Fitting a nanobody to a PqqD family protein

A phenylalanine sits beside a tyrosine on one strand of our target, a small PqqD family protein from Sphingomonas. The binder is a nanobody of 121 residues with three binding loops, CDR1, CDR2 and CDR3. Every structure and binding outcome described here is a computational prediction, and none is measured.

Target sequence: MTYLSKMADRLTEAEIDDEIVVMRTDTGEFYSLTGTAAAIWRLIDGTRDRAAVTCALSDEFNGQKASISREVNEFVSELEELGLITHS

Starting nanobody: QVQLVESGGGLVQAGGSLRLSCTASGYISRTNPMAWYRQAPGKERELVAAIAGDVLTNYADSVKGRFTISRDNTKNTVSLQMDSLKPEDTAVYYCNAEEVKSLREEGPSFWGQGTQVTVSS

Here is the predicted structure of the unmutated complex.
């Protein structure tokens, strides 16, 4: 199984109001996460693969599983490209 | 559309302290970072410190433990407390604010005019 994990040694984060702000400590770049993106980010804790994230969101938002799966896959891919998460 | 005005620079002896202040003339969200950069003659501009909200901070290694960035969102002000100053800290210090829109979308960036800090030995 390939669990999703945050690159914790290369980033810090804080919840500010209803947003999550993530900062890469090596580049100083900041990213703002809201709505579905924030929800996905909160589920990435080293215990879930993509399917598990989709299932947890489906329970939380009562949305269609196929649509949620697509959003999860797209967002996780963006996080991987930006170096904010890894597989373990 | 956001104007940044720095203050607090000046001449100080090594080991001394200065506090820089930067006030924004427009609204900047608490989630949008504000930062201090510096540029010494003949060198590239470098990040000194950045803050989002009033708690998420990043410091250059060369200033960790000596400089403290803080932010007062009620007055649109970011401050840099500089302690144990060294001649190597001599530079023009610039205030920066950047609108962060999304993971892949950059917003506009705003810069102040700069304030000179000179640390004599």
């Amino acid at each position: 199984m390939t669990y999703l994990s945050k690159m914790a040694d290369r980033l810090t984060e804080a919840e500010i109001d209803d947003e999550i702000v993530v900062m890469r400590t090596d580049t100083g770049e900041f990213y703002s996460l809201t709505g579905t993106a924030a929800a996905i980010w909160r589920l990435i804790d080293g215990t879930r693969d993509r399917a598990a994230v989709t299932c947890a969101l489906s329970d939380e938002f009562n949305g269609q599983k196929a649509s949620i799966s697509r959003e999860v896959n797209e967002f996780v891919s963006e996080l991987e490209e930006l170096g904010l998460i890894t597989h373990s | 559309q956001v104007q940044l005005v720095e203050s607090g620079g000046g001449l100080v002896q090594a080991g001394g302290s200065l506090r820089l202040s930067c006030t924004a003339s427009g609204y900047i969200s608490r989630t949008n970072p504000m930062a201090w950069y510096r540029q010494a003659p003949g060198k590239e501009r470098e990040l000194v410190a950045a803050i989002a909200g009033d708690v998420l901070t990043n410091y250059a290694d060369s200033v960790k433990g000596r400089f403290t960035i803080s932010r007062d969102n009620t007055k649109n002000t970011v401050s840099l407390q500089m302690d144990s100053l060294k001649p190597e800290d001599t530079a023009v210090y610039y205030c920066n604010a950047e609108e962060v829109k999304s993971l892949r979308e950059e917003g506009p960036s705003f810069w102040g005019q700069g304030t000179q800090v000179t640390v004599s030995s």

Residues are numbered sequentially along each chain, without an antibody numbering scheme. A script makes each variant from the working design, the best sequence so far, and each is compared with it. The starting nanobody has no reliable predicted position on the target.

The first variant is L56W in CDR2, where the leucine has no defined contacts. It ranks worse and is dropped. The tryptophan version cannot be placed either, so contacts offer no explanation.

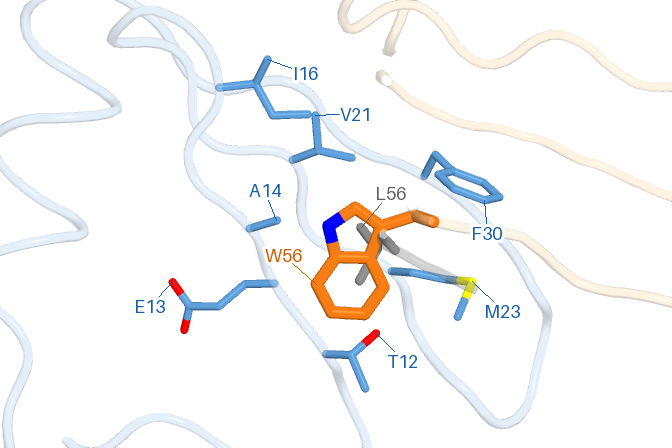
L56W near target A14, V21 and F30, with the old side chain gray, the new one orange and target residues blue. Throughout, dashed lines are the polar contacts of just the one model drawn; the text counts only contacts that most of the models share.

P33L/E98Q/E105G replaces a CDR1 proline and two CDR3 glutamates, also without defined partners. The ranking is about the same, and the starting sequence stays. Removing two negative charges along with the proline leaves the complex unresolved.

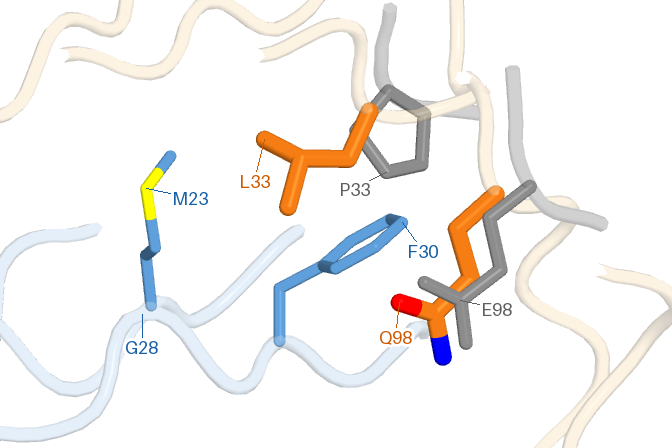
P33L and E98Q, shown with target M23, G28 and F30.

N58F/K101E/S102L changes one polar residue in CDR2 and two in CDR3, none yet placed against the target. The predicted gain is large, and this becomes the working design. The nanobody now has a definite position, with F58 against the target's T25, T27 and G28, and L102 among the target's Y31, L33 and F75. Binder E101 only grazes target S32. Two separate hydrophobic anchors plausibly hold the complex in place, although this variant cannot divide the credit.

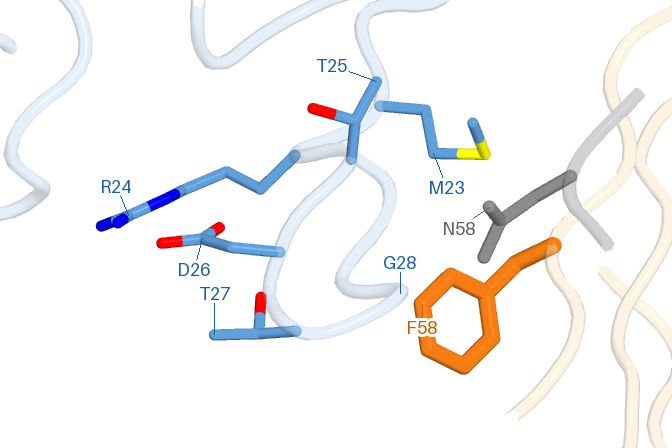
N58F beside the target stretch from M23 to G28.

A52V enlarges a CDR2 alanine that rests on target F30. Predicted binding is weaker, so alanine stays. The nanobody can no longer be placed reliably, which suggests too little room for a branched side chain beside the ring.

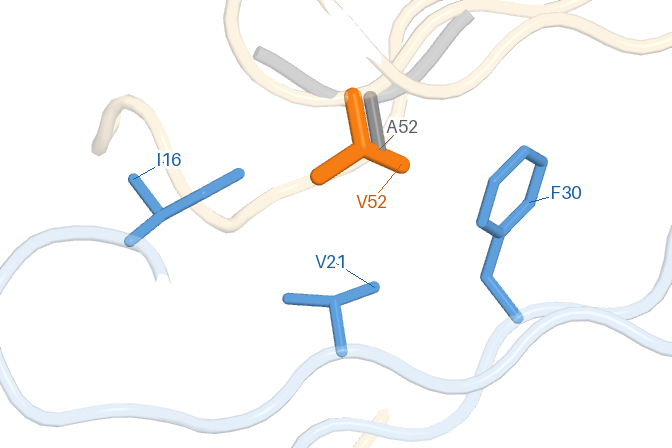
A52V with target I16, V21 and F30.

In P33R/L102Y/L103I, the outgoing proline touches target F30, binder L102 meets target Y31, L33 and F75, and binder L103 meets target F75 and E78. The variant ranks worse. R33 keeps the ring contact and hydrogen bonds to the backbone of target G28. Y102 leaves the hydrophobic patch, I103 moves in, and binder R104 forms a salt bridge with target E78. Tyrosine may fit the patch poorly, forcing a shift of the loop that the new bonds do not repay.

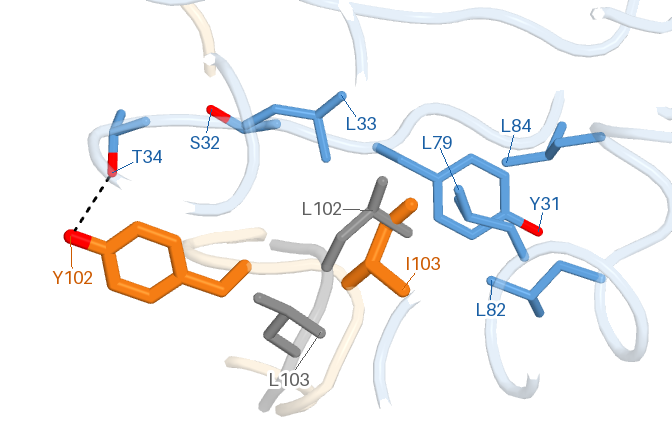
L102Y and L103I near target Y31, L33 and L82, with the old binder laid onto the new pose.

E99R reverses the charge of a CDR3 residue with no lasting target contact. The result is expected to be a stronger binder and is carried forward. R99 forms a salt bridge with target E19, probably turning repulsion into attraction. Nearby, binder E101 settles against target S32, while binder L102 gains a backbone hydrogen bond with that serine and reaches target L82.

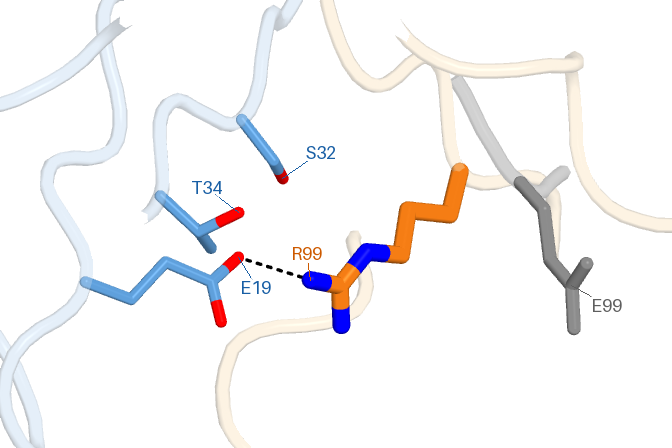
E99R with target E19, S32 and T34.

R30N replaces a CDR1 arginine that lies against target I16 and forms a salt bridge with target D17. It is predicted to be harmless, but is not adopted. Asparagine only brushes those residues, so this salt bridge seems to add little, perhaps because water competes well for both charges.

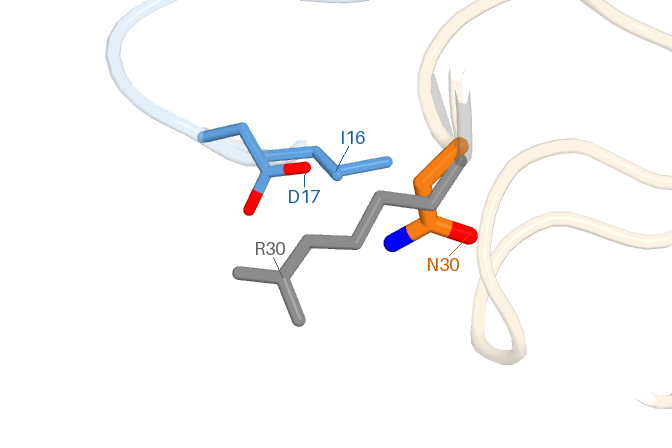
R30N beside target I16 and D17.

R30N/P33A/A52S takes the same arginine from target D17 and changes two residues that touch target F30. The ranking hardly moves, and the working design stands. Here N30 hydrogen bonds to target D17, and A33 and S52 both keep the ring contact. Serine's small size may explain why it is tolerated where valine is not.

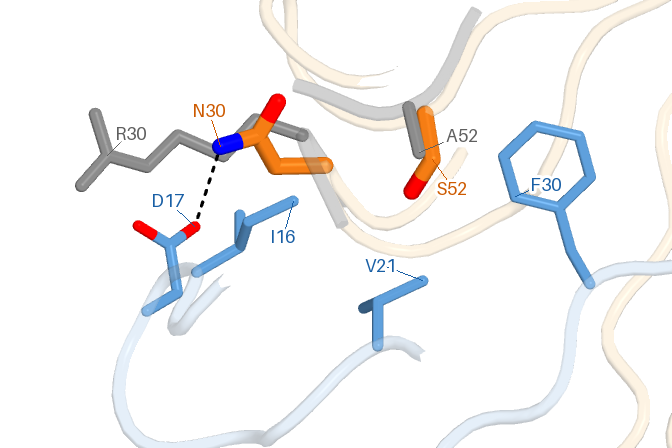
R30N and A52S with target I16, D17, V21 and F30.

R30N/A50L pairs that arginine replacement with a change to another CDR2 alanine lying on target F30. This brings a large predicted loss, with no dependable complex. Since R30N alone is neutral, leucine is the likely cause, presumably by crowding the ring.

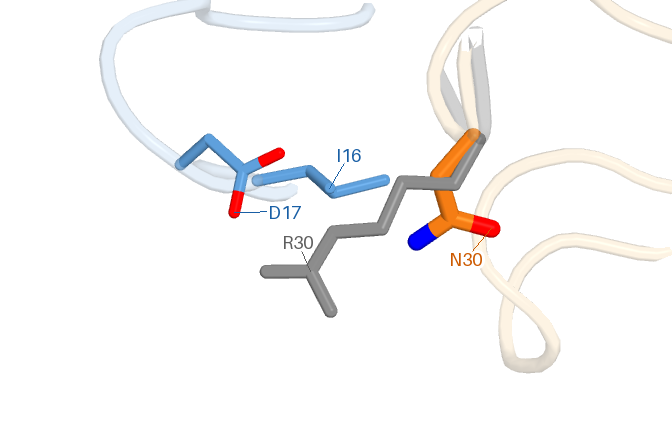
The R30N replacement, drawn with target I16 and D17.

P33A/A52S/E106P revisits two of the residues touching target F30 and replaces a CDR3 glutamate that has no regular partner. Predicted binding is essentially unchanged, and nothing is carried forward. A33 and S52 again meet the ring, and P106 has no regular partner either, which fits the lack of effect.

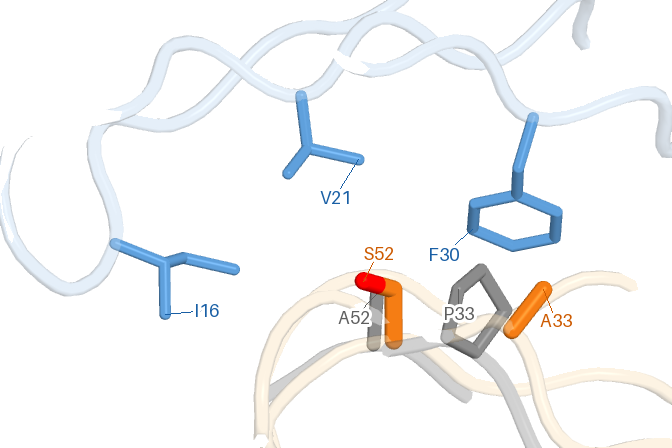
P33A and A52S with target I16, V21 and F30.

L102I/L103V alters both CDR3 leucines. At this stage L102 touches target Y31, L33, F75, E78 and L82, and L103 touches target A37, E74 and F75. The pair is predicted to be harmful. I102 keeps its partners and adds target L79, but V103 retains only F75, and binder E101 loses its hold on target S32 and T34. Side chains that branch close to the backbone may suit this loop less well, and valine also has a shorter reach.

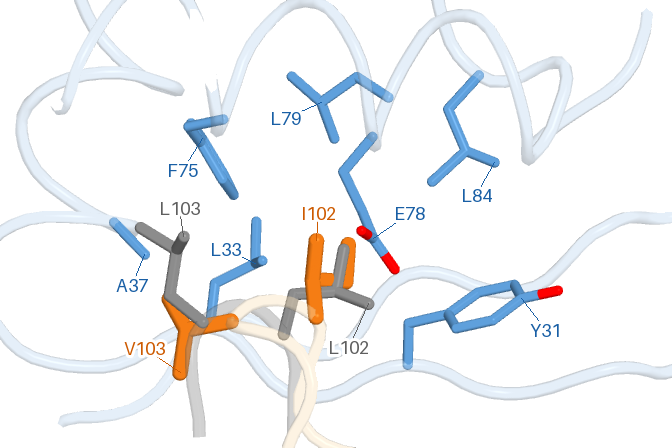
L102I and L103V among target Y31, L33, A37, F75 and L79.

I51T/L56I/R99Y changes an isoleucine that skims target F30, a leucine lying across target T12, E13, A14, V21 and F30, and the arginine paired with target E19. It ranks worse. T51 remains marginal, I56 adds target M23, and Y99 hydrogen bonds to target E19 and S32. Binder E101 and L103 slip from target S32 and E74, respectively. Losing the salt bridge is a plausible cost, though it is not isolated here.

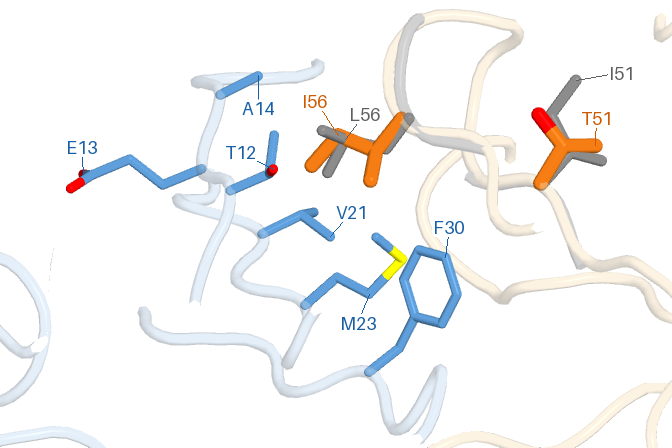
I51T and L56I with target T12, A14, V21, M23 and F30.

R30N/V100I/P108Y replaces the arginine at target D17, a valine that touches target Y31 and pairs with the backbone of target S32, and a proline without a stable contact. The outcome is a predicted gain, and all three enter the working design. I100 keeps valine's contacts, N30 and Y108 make no lasting ones, and binder L103 adds target T36. Isoleucine may cover the target's tyrosine better, or losing proline may relax CDR3; the contacts do not settle which.

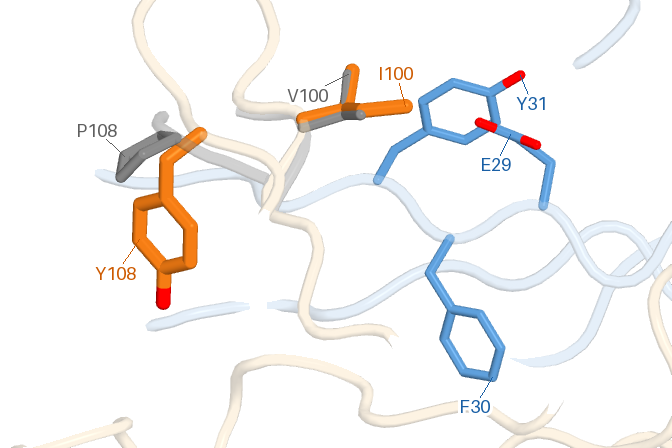
V100I and P108Y with target E29, F30 and Y31.

F58G/L102V/L103I changes the phenylalanine on target T25, T27 and G28, along with both leucines around target F75. Predicted binding is much weaker, and the nanobody loses its defined position. Disturbing both hydrophobic anchors at once probably leaves too little to hold it.

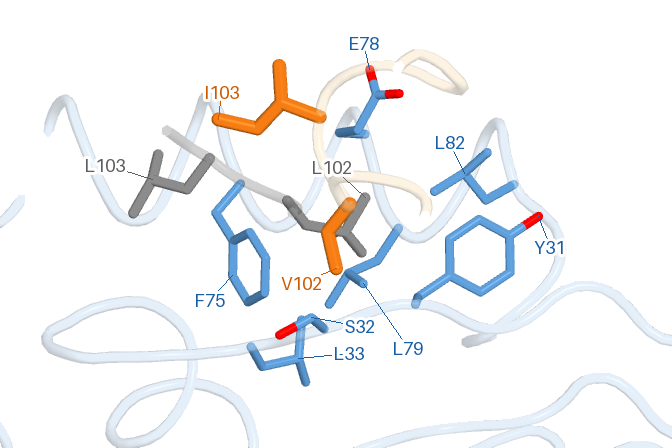
L102V and L103I with target Y31, L33, F75 and L82.

P33S/R99W/L102F replaces the proline on target F30, the arginine on target E19 and the leucine between target Y31 and F75. This is expected to be a weaker binder. Binder S33 keeps the ring contact, W99 hydrogen bonds to target E19 and S32, and F102 adds target L79. Binder L103 moves from target T36 and A37 toward E78. Again an aromatic residue at 99 gives up the salt bridge, and the larger F102 may also displace its neighbor.

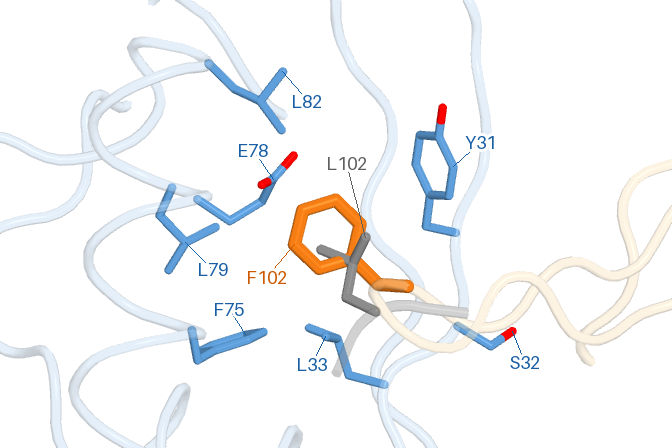
L102F among target Y31, L33, F75, L79 and L82.

F58L changes only the ring that lies on target T25, T27 and G28. It ranks far worse. Leucine touches target M23 and G28 but misses both threonines, and the binder's framework L47 loses target G28. Being hydrophobic is apparently not enough here: a broad, flat ring seems to suit this turn of the target.

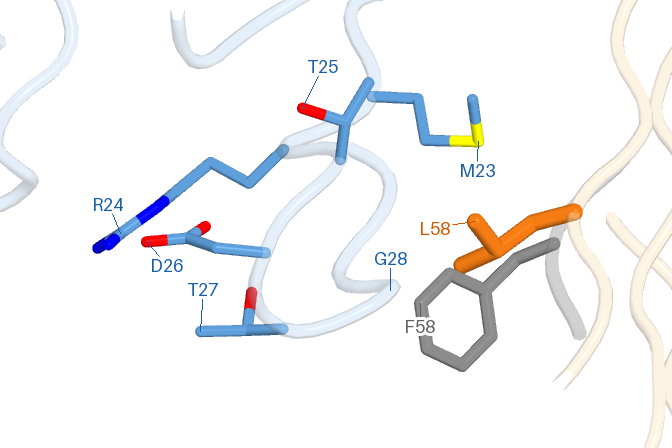
F58L beside target M23, T25, T27 and G28.

T31I/L56A replaces a CDR1 threonine that touches target I16 and V21 and hydrogen bonds to target E19, plus the leucine spanning target T12 to A14, V21 and F30. A large predicted loss follows, and the complex becomes uncertain. Isoleucine lacks the hydroxyl and alanine lacks leucine's reach, so either or both could be responsible.

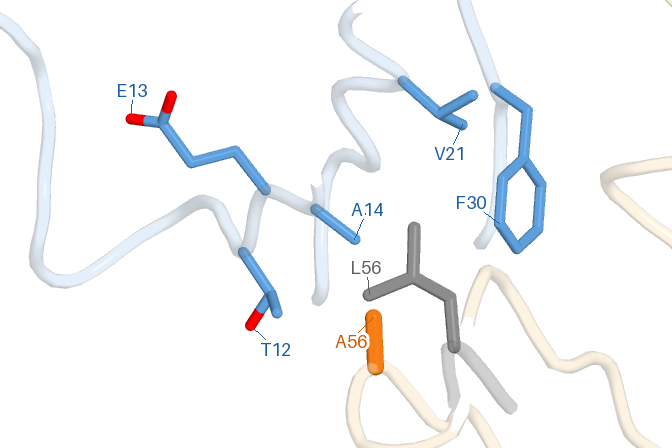
L56A with target T12, E13, A14, V21 and F30.

I100V/E101K/L102P rewrites the segment running along target Y31 to T34, where binder residues 100 and 102 bond to the backbone of target S32 and E101 bonds to target T34. It is predicted to be very harmful. V100 keeps its contacts, but K101 loses the hydrogen bond, and P102 loses its backbone bond along with target E78 and L82. Proline has no amide hydrogen and restricts the backbone, so disrupted strand pairing is a likely contributor.

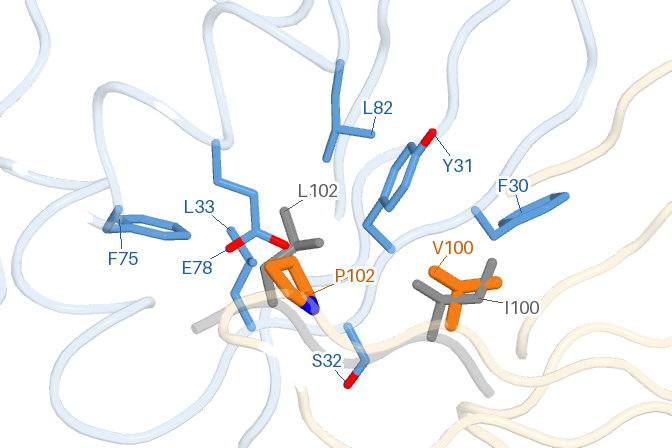
I100V and L102P with target Y31, S32, L33 and F75.

N32S/P33A changes a CDR1 asparagine without a steady partner and the proline on target F30. The variant ranks better and becomes the working design. A33 stays on the ring, and the binder's new S32 has no steady partner either. Binder N30 now hydrogen bonds to target D17 and binder V55 reaches target I16, although E101 eases off the target's S32. Since P33A appears in two neutral variants, N32S or the combination may help by letting CDR1 settle differently.

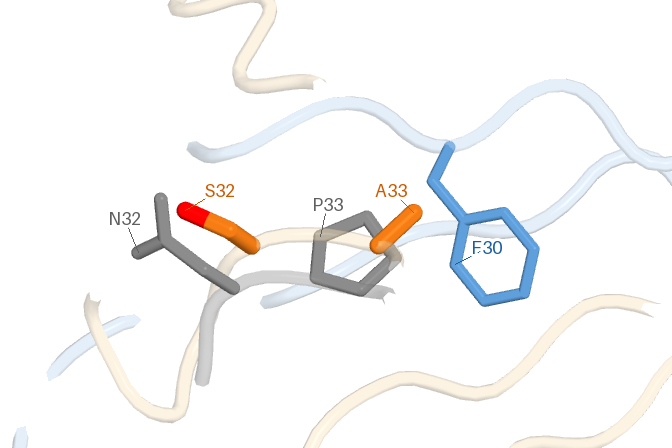
N32S and P33A beside target F30.

That variant is the best overall. It carries R30N/N32S/P33A/N58F/E99R/V100I/K101E/S102L/P108Y, ranks far better than the start and has a confidently predicted interface.

Final nanobody: QVQLVESGGGLVQAGGSLRLSCTASGYISNTSAMAWYRQAPGKERELVAAIAGDVLTFYADSVKGRFTISRDNTKNTVSLQMDSLKPEDTAVYYCNAERIELLREEGYSFWGQGTQVTVSS

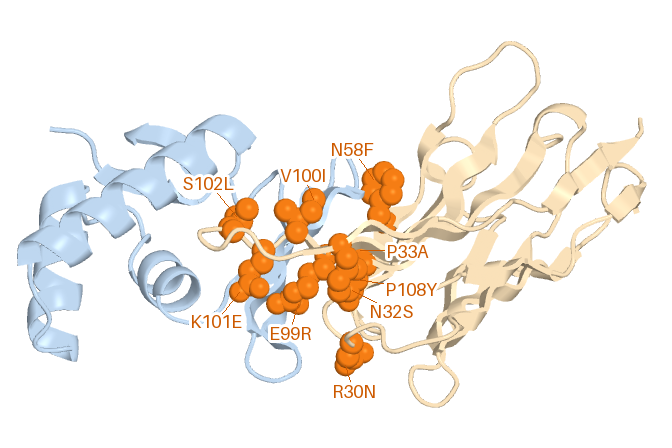
The final complex, with the target pale blue, the binder pale orange and side chains that differ from the start as orange spheres.

Against this target, the predictions favor two hydrophobic anchors. One is phenylalanine at binder position 58, over target T25 to G28, where leucine is a poor substitute. The other is the leucine pair at 102 and 103, around target Y31, L33 and F75. Aromatic, beta-branched and proline replacements in that pair all rank worse, though always alongside other changes. The favored CDR3 also pairs its backbone with target S32 through positions 100 and 102, offers E101 to target T34, and places arginine at 99 against target E19. A salt bridge to target D17 appears dispensable.

Around target F30, the predictions favor small side chains at binder positions 33, 50 and 52, with alanine serving at all three. Nearby, they favor keeping binder L56 across the target's strands and binder T31 bonded to target E19. The main things to avoid are extra bulk beside target F30, trimming the anchors, and breaking the backbone pairing in CDR3.